The target was prefoldin subunit alpha from Nitrososphaerota, or possibly one domain of it: MSAEERLYSLAAQLKMLEAYLNDLIAREATIVRFVQDARLAIDAIRGLDAKDGGDLYTLMPIGMGVYVHAKVSTKDKLLVSVGSGVAIEKSREDAIAYIESRVKELESALISISNQKQELQSRIEGVRGEMNSIMQQMQGEERQRQKG

The starting design was a minibinder of 63 residues: MTREEFLEKAREIIKFVKENFKPKDLSPEERKKKLRFSIHLVGQAEGLNADQVKEAKEIFDAQ

Predicted structure:
Amino acid sequence: MSAEERLYSLAAQLKMLEAYLNDLIAREATIVRFVQDARLAIDAIRGLDAKDGGDLYTLMPIGMGVYVHAKVSTKDKLLVSVGSGVAIEKSREDAIAYIESRVKELESALISISNQKQELQSRIEGVRGEMNSIMQQMQGEERQRQKG
Amino acid sequence: MTREEFLEKAREIIKFVKENFKPKDLSPEERKKKLRFSIHLVGQAEGLNADQVKEAKEIFDAQ
């Protein structure tokens, strides 16, 4: 395989590795956002303290900077969507446990993605280094021809 | 978002919620709890992440 052919092959490989790295980064960002949303939900649920009962007053955003004055039941169970258009009533504690279980699965995925990213970055550095070495050799050979 | 931009936004959210709080005749403890919940929802609507919402509530608690 000529040096030019090897450079083309390495460039193609680099392009594939970089695309995969970008995909991992995007997937990581999606999971991080979900975990943040989950933490917000858990904190909101804990704020629905039913101590002494009664409705919880709140300003409820409905979008575009518009708010309604709302009363939120603190005695009712929460309605939790569990997929496929199915919703289940859960206590606050059970809803939090459900969310925490989902978060633990996603945190495991984040660890796996982090390991894959690190390995992929090392591969990319290796490919770039080999490409640079070949290009330096080609420049050295060109200088020798010009002198000779 | 810079640290200063966050702190300014957090103070604005706290002020907004306090100024538009309708309920009367609540104990200071009950009032504080209900204001904290509103700060949570407004902060979320304003694009604060979980850590930022938590800190906004802590700033409110310190007042």

The site on the target combined a helical stretch from Gln36 to Leu48, a loop from Asp49 to Asp52, and strands carrying Leu56 to Pro61, Tyr67 and His69. All the structures and outcomes described here were computed, and none was measured. The starting design could not be placed on the target with confidence, so its contacts were unknown.

Trial 1 made the mutation N49S in the loop between the binder's second and third helices, where Asn49 had no known partner. Predicted binding stayed about the same, and the starting design remained the best design so far. Serine is smaller than asparagine but also polar, and the binder's position was still uncertain.

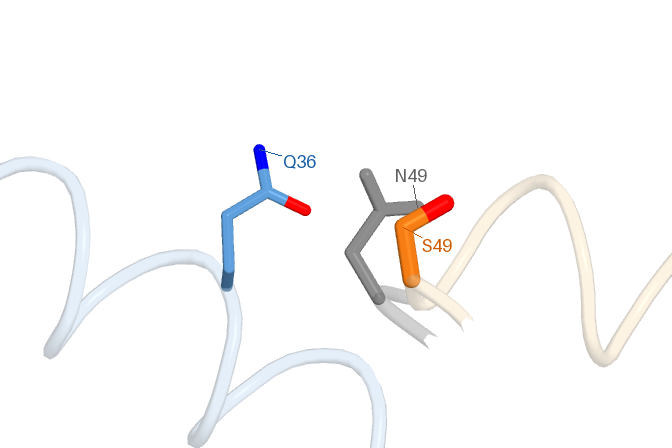
N49S near the target's Gln36, with the old side chain in gray, the new one in orange and target residues in blue. The close-ups each come from a single predicted structure, whose polar contacts are dashed; the text counts only contacts that most of the models share.

Trial 2, Q44E, put a negative charge in the binder's second helix in place of Gln44, whose contacts were likewise unknown. The modelled interaction hardly changed, and the mutation was not kept. Glutamate has nearly the shape of glutamine, and its charge did not settle the binder on the target.

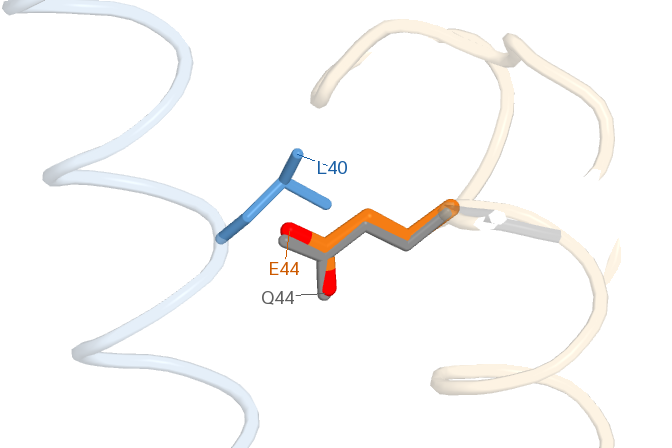
Q44E beside the target's Leu40.

In trial 3, V53I lengthened Val53, a hydrophobic residue of the binder's third helix with no assigned partner. This was predicted to impair binding and was discarded. Without a reliable arrangement of the chains, the cost of the extra carbon could not be explained.

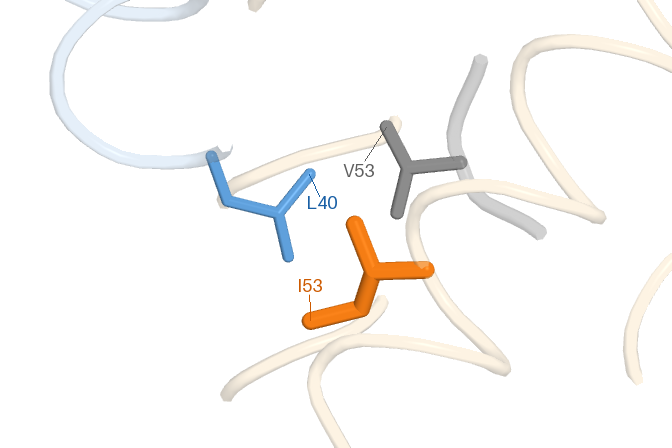
V53I with the target's Leu40.

Trial 4 added a hydroxyl to the same helix through A50S, at a position with no established contacts. Predicted binding was essentially unchanged, so the binder kept Ala50. The small polar side chain seemed tolerated, though docking remained uncertain.

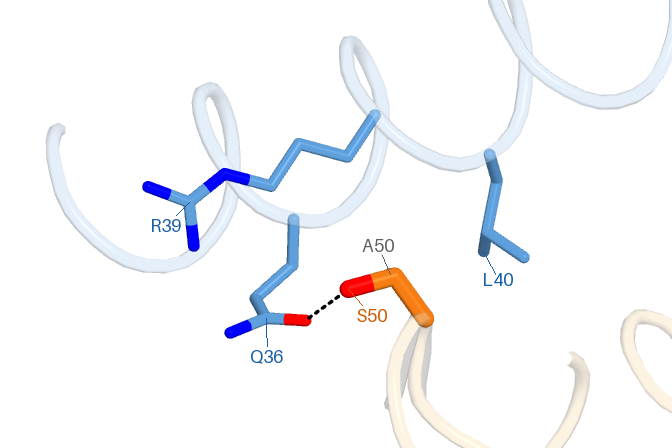
A50S alongside the target's Gln36, Arg39 and Leu40.

Trial 5 returned to the binder's loop with N49H, exchanging Asn49, still without a known partner, for an imidazole ring. The modelled interaction got weaker, and the mutation was dropped. No contacts could be trusted, but the contrast with serine suggested that the loop accepted a smaller residue more readily than a larger one.

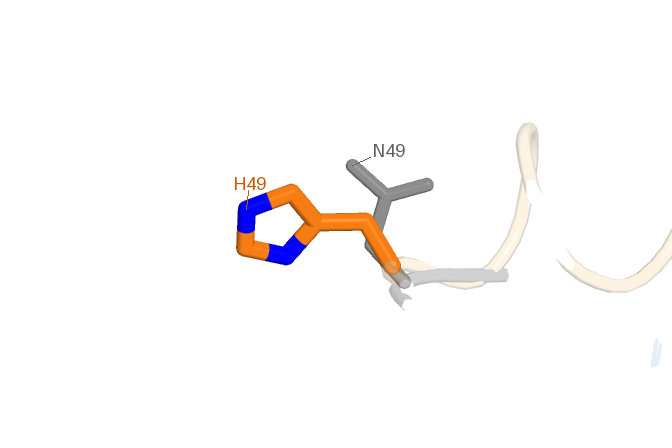
N49H, with the old binder laid onto the new pose and no target residue close enough to draw.

Trial 6 made S38H in the binder's second helix, where the surroundings of Ser38 were unresolved. Predicted binding suffered, and serine stayed. The complex was again uncertain, so crowding by the much larger ring was only a possibility.

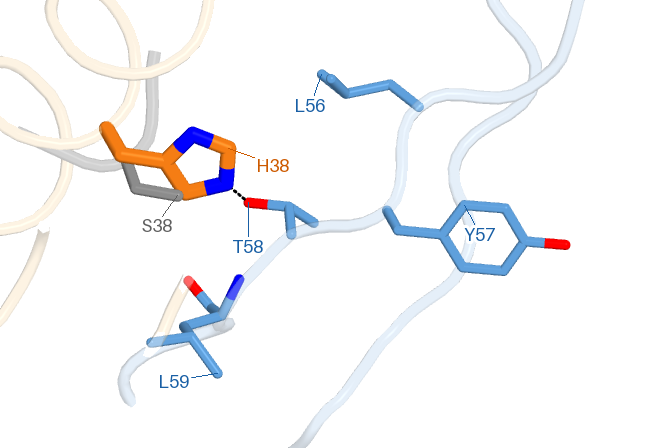
S38H with the target's Leu56, Tyr57, Thr58 and Leu59.

In trial 7, A50L gave the binder's third helix a branched hydrophobic side chain in place of Ala50, which had no defined contacts. The result was a weaker modelled interaction, and leucine was rejected. No dependable docking emerged, although this outcome and the neutral one for serine together hinted at a preference for small residues.

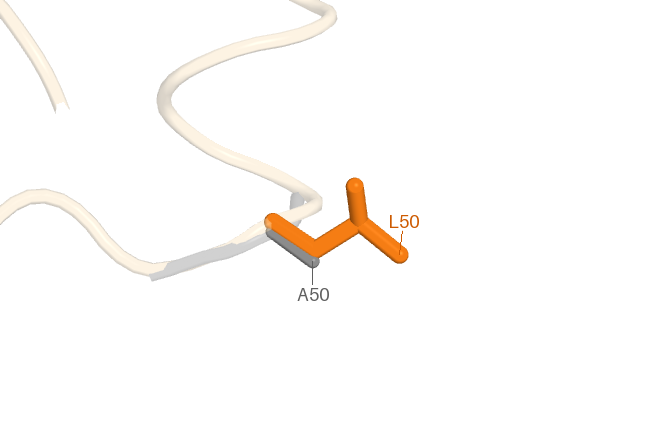
A50L, with the old binder superimposed on the new pose and no target residue within drawing range.

Trial 8, D51Q, removed the negative charge of the neighbouring binder residue, Asp51, whose partners were unknown. It was predicted to impair binding and was set aside. The lost charge might have mattered, but the structure was too uncertain to show how.

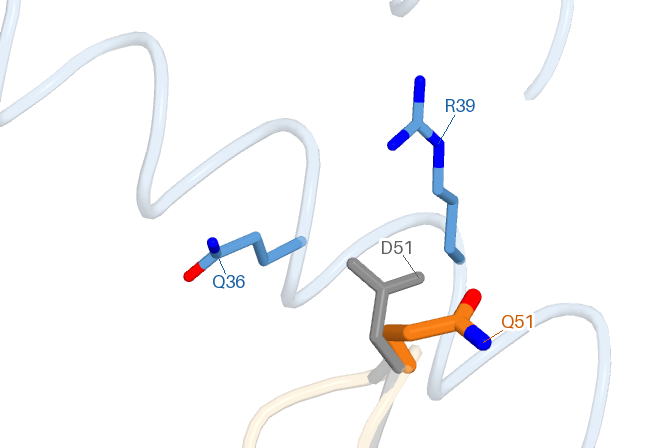
D51Q near the target's Gln36 and Arg39.

Trial 9 made K34L in the binder's second helix, replacing the positively charged Lys34, also without assigned contacts, with a hydrophobic residue. The modelled interaction weakened, so lysine stayed. The binder still lacked a clear place on the target, leaving the loss unexplained.

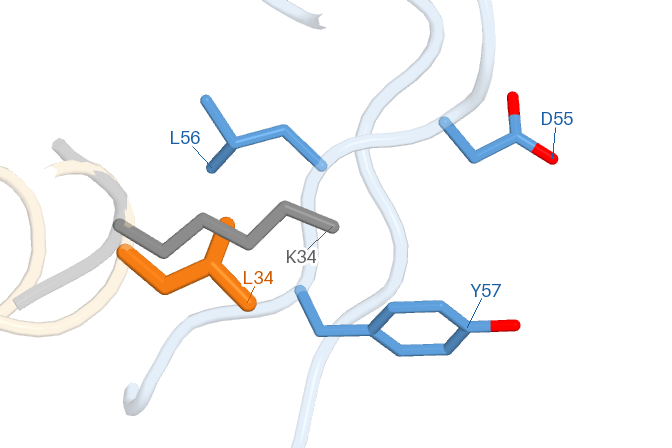
K34L with the target's Asp55, Leu56 and Tyr57.

Trial 10 enlarged an aromatic ring in the binder's first helix with F16W, where Phe16 had no known partner. Predicted binding remained about level, and the mutation was not carried forward. This time contacts could be read, with Trp16 lying against the target's Leu59 and Tyr67. A broad indole ring suits such hydrophobic and aromatic neighbours, yet the packing brought no clear overall gain.

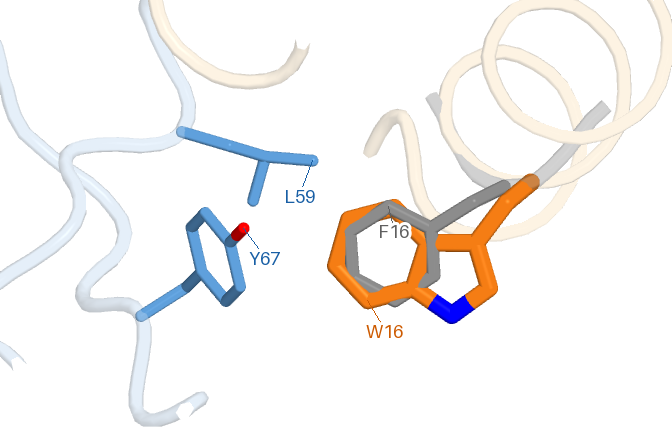
F16W beside the target's Leu59 and Tyr67.

In trial 11, F37I replaced Phe37, in the binder's second helix and with undetermined contacts, by a branched aliphatic residue. Binding was predicted to get worse, and the mutation was discarded. Docking remained unresolved. Isoleucine kept the hydrophobic character, so the missing ring or the different shape may have been responsible.

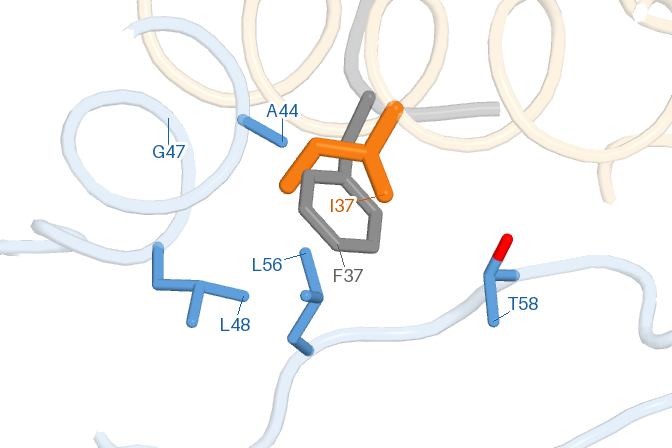
F37I with the target's Ala44, Gly47, Leu48, Leu56 and Thr58.

Trial 12, F37E, changed the same binder phenylalanine, its partners still unknown, into an acidic residue. This weakened the modelled interaction and was not kept. There were no reliable contacts to inspect, but glutamate both removed the ring and added a charge that would be costly to bury.

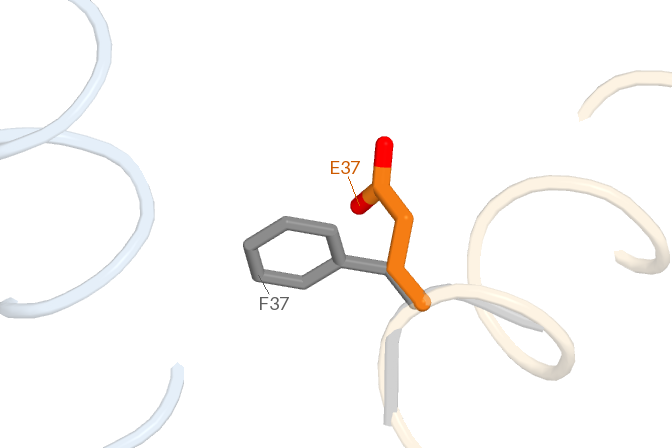
F37E, with the old binder overlaid on the new pose and no target residue near enough to show.

Trial 13 made N49L, trading the binder's polar Asn49, which had no defined contacts, for a hydrophobic residue. Predicted binding declined, and asparagine stayed. The binder's placement was still doubtful. Since histidine had also lost ground and serine had not, this loop position seemed to suit compact polar residues.

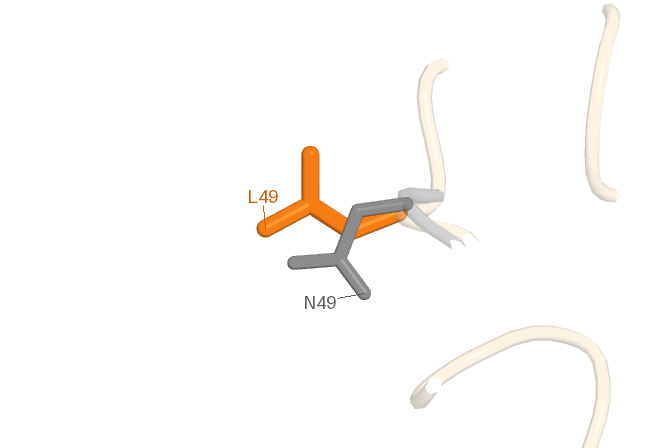
N49L, with the old binder laid over the new pose and no target residue close enough to appear.

In trial 14, V42F put an aromatic ring in the binder's second helix in place of Val42, whose neighbours on the target were unknown. The mutation was predicted to impair binding and was dropped. Added bulk was a possible cause, but no trustworthy complex was available to check it.

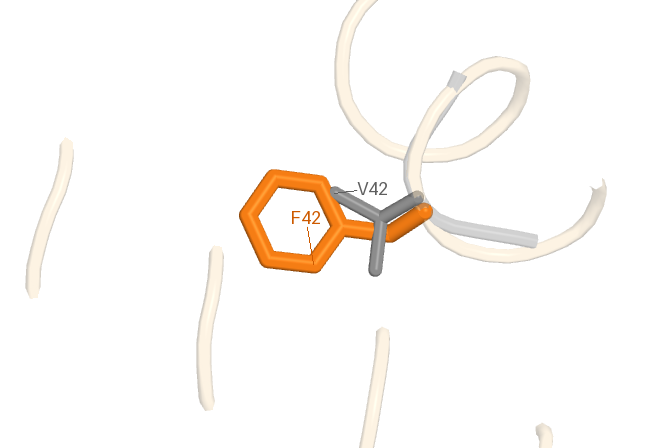
V42F, with the old binder aligned to the new pose and no target residue in drawing range.

Trial 15, F37L, swapped the binder's Phe37, still without assigned contacts, for another aliphatic side chain. The modelled interaction got weaker, and phenylalanine was retained. Docking was again unclear. Leucine and isoleucine branch differently and both fared worse, which pointed to the loss of the ring as the likelier cause.

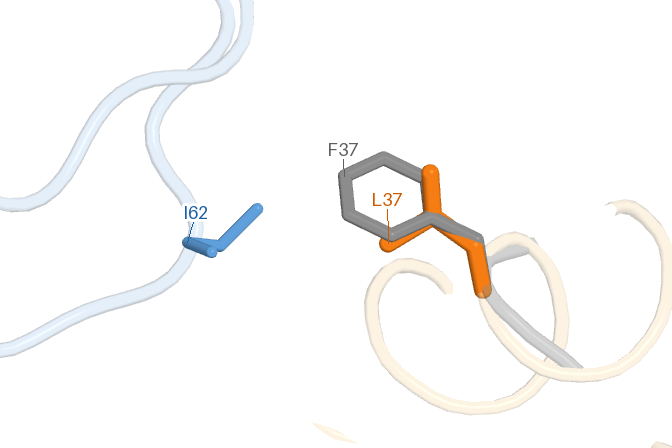
F37L and the target's Ile62, with the old binder laid onto the new pose.

Trial 16, F37Y, added a hydroxyl to the binder's Phe37, whose contacts remained unknown. The modelled interaction got stronger, and this became the best design so far. Tyr37 nestled against the target's Ala44, Gly47, Leu48, Leu56 and Thr58, and formed a hydrogen bond to the backbone of Ala44.

The likely reason was that tyrosine met two needs. Its flat ring could cover a largely nonpolar patch between helix and strand, where the target's small alanine and glycine left room, while its hydroxyl could fix the ring's position through the backbone. Phenylalanine offered only the ring, isoleucine and leucine had neither feature, and glutamate brought a charge without a ring.

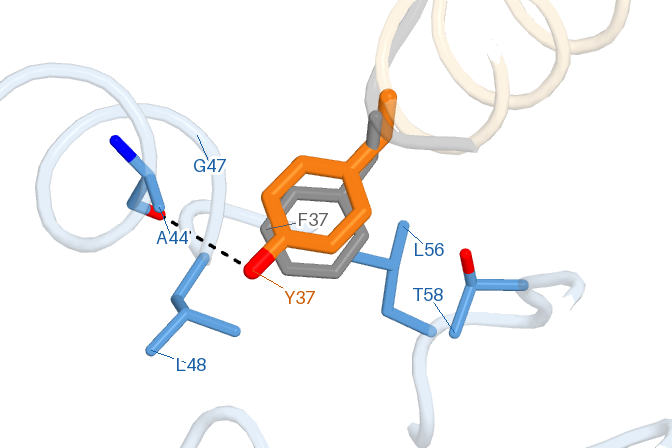
F37Y among the target's Ala44, Gly47, Leu48, Leu56 and Thr58.

Trial 17 added K22N to the design carrying Tyr37. Lys22, in the loop after the binder's first helix, had rested against the target's His69. The mutation was predicted to impair binding and was rejected. The binder could no longer be placed with confidence. Lysine's long carbon chain can lie along a histidine ring, and the shorter asparagine may have been unable to supply that support.

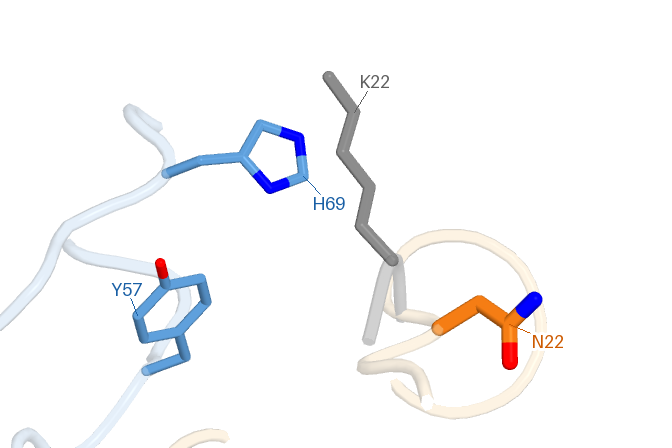
K22N near the target's Tyr57 and His69.

Trial 18 made K34N, also on the design carrying Tyr37, in which the binder's Lys34 had packed against the target's Leu56. The modelled interaction became much stronger, and the design with both mutations became the best design so far. Asn34 lay against the target's Tyr57 instead. Elsewhere, the backbones of the binder's Asn20 and Lys22 gained hydrogen bonds to the target's His69, and the binder's Pro23 came to rest on that histidine. A hydrogen bond from the binder's Glu46 to the target's Tyr67 was lost.

These distant changes suggested that the shorter side chain let the binder settle differently along the target's strands. Leucine, also shorter and uncharged, had fared worse at this position, so asparagine's polarity or shape may have mattered. However, leucine had been tried without Tyr37, which limited the comparison.

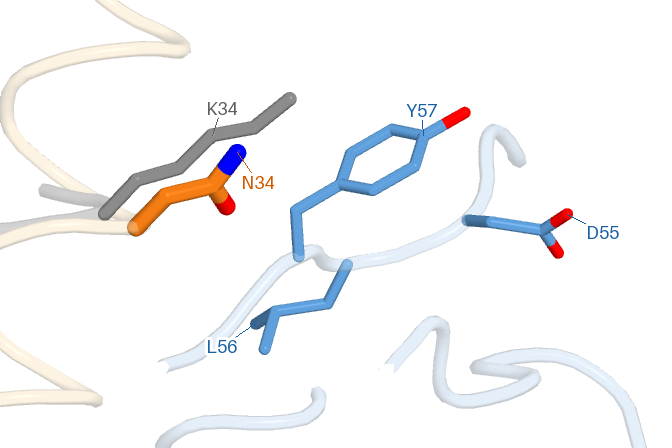
K34N beside the target's Asp55, Leu56 and Tyr57.

Trial 19, R3E, reversed a charge in the first helix of the binder carrying Tyr37 and Asn34. Arg3 had made no consistent contact with the target. Predicted binding barely moved, and the mutation was not kept. Glu3 had no lasting contact either, so the position probably lay too far from the interface to matter.

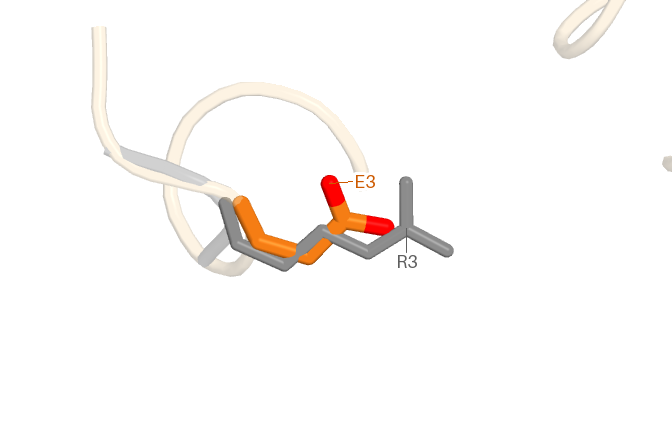
R3E, with no target residue close enough to draw.

The best design overall carried F37Y and K34N, had a confidently modelled interface, and was predicted to bind far better than the start: MTREEFLEKAREIIKFVKENFKPKDLSPEERKKNLRYSIHLVGQAEGLNADQVKEAKEIFDAQ

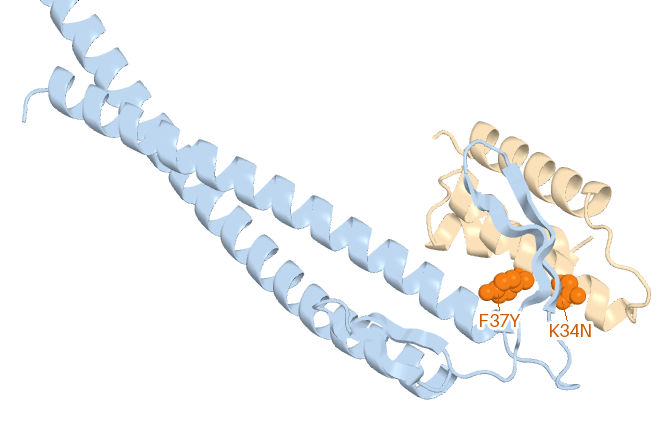
The whole final complex, with the target in pale blue, the binder in pale orange and the side chains that differ from the start as orange spheres.

For this target, the predictions favored an interface centred on the binder's second helix. Binder position 37 called for tyrosine, whose ring covered the patch between helix and strand while bonding to the backbone of the target's Ala44. With that in place, position 34 did best with a short, neutral asparagine against the target's Tyr57. The binder's Phe21, Pro23 and Leu26 also packed on that tyrosine, and its long Lys22 was worth keeping beside the target's His69.

The remaining contacts suggested further preferences, though these positions were varied only before the binder had a settled place. A small serine at binder position 38 formed hydrogen bonds to the target's Thr58 and the backbone of Leu59, and an aspartate at 51 formed a salt bridge with the target's Arg39. The binder's Phe16 and Val42 supplied hydrophobic packing against the target's Tyr67, as its Ala50 and Val53 did against the target's Leu40. Next to the target's Gln36, binder position 49 suited a compact polar residue.

The predictions argued against aliphatic or acidic residues at binder position 37 and against replacing Lys22 with asparagine. More tentatively, they disfavored leucine at 34, removing the charge at 51, and bulkier side chains at 38, 42, 49, 50 and 53.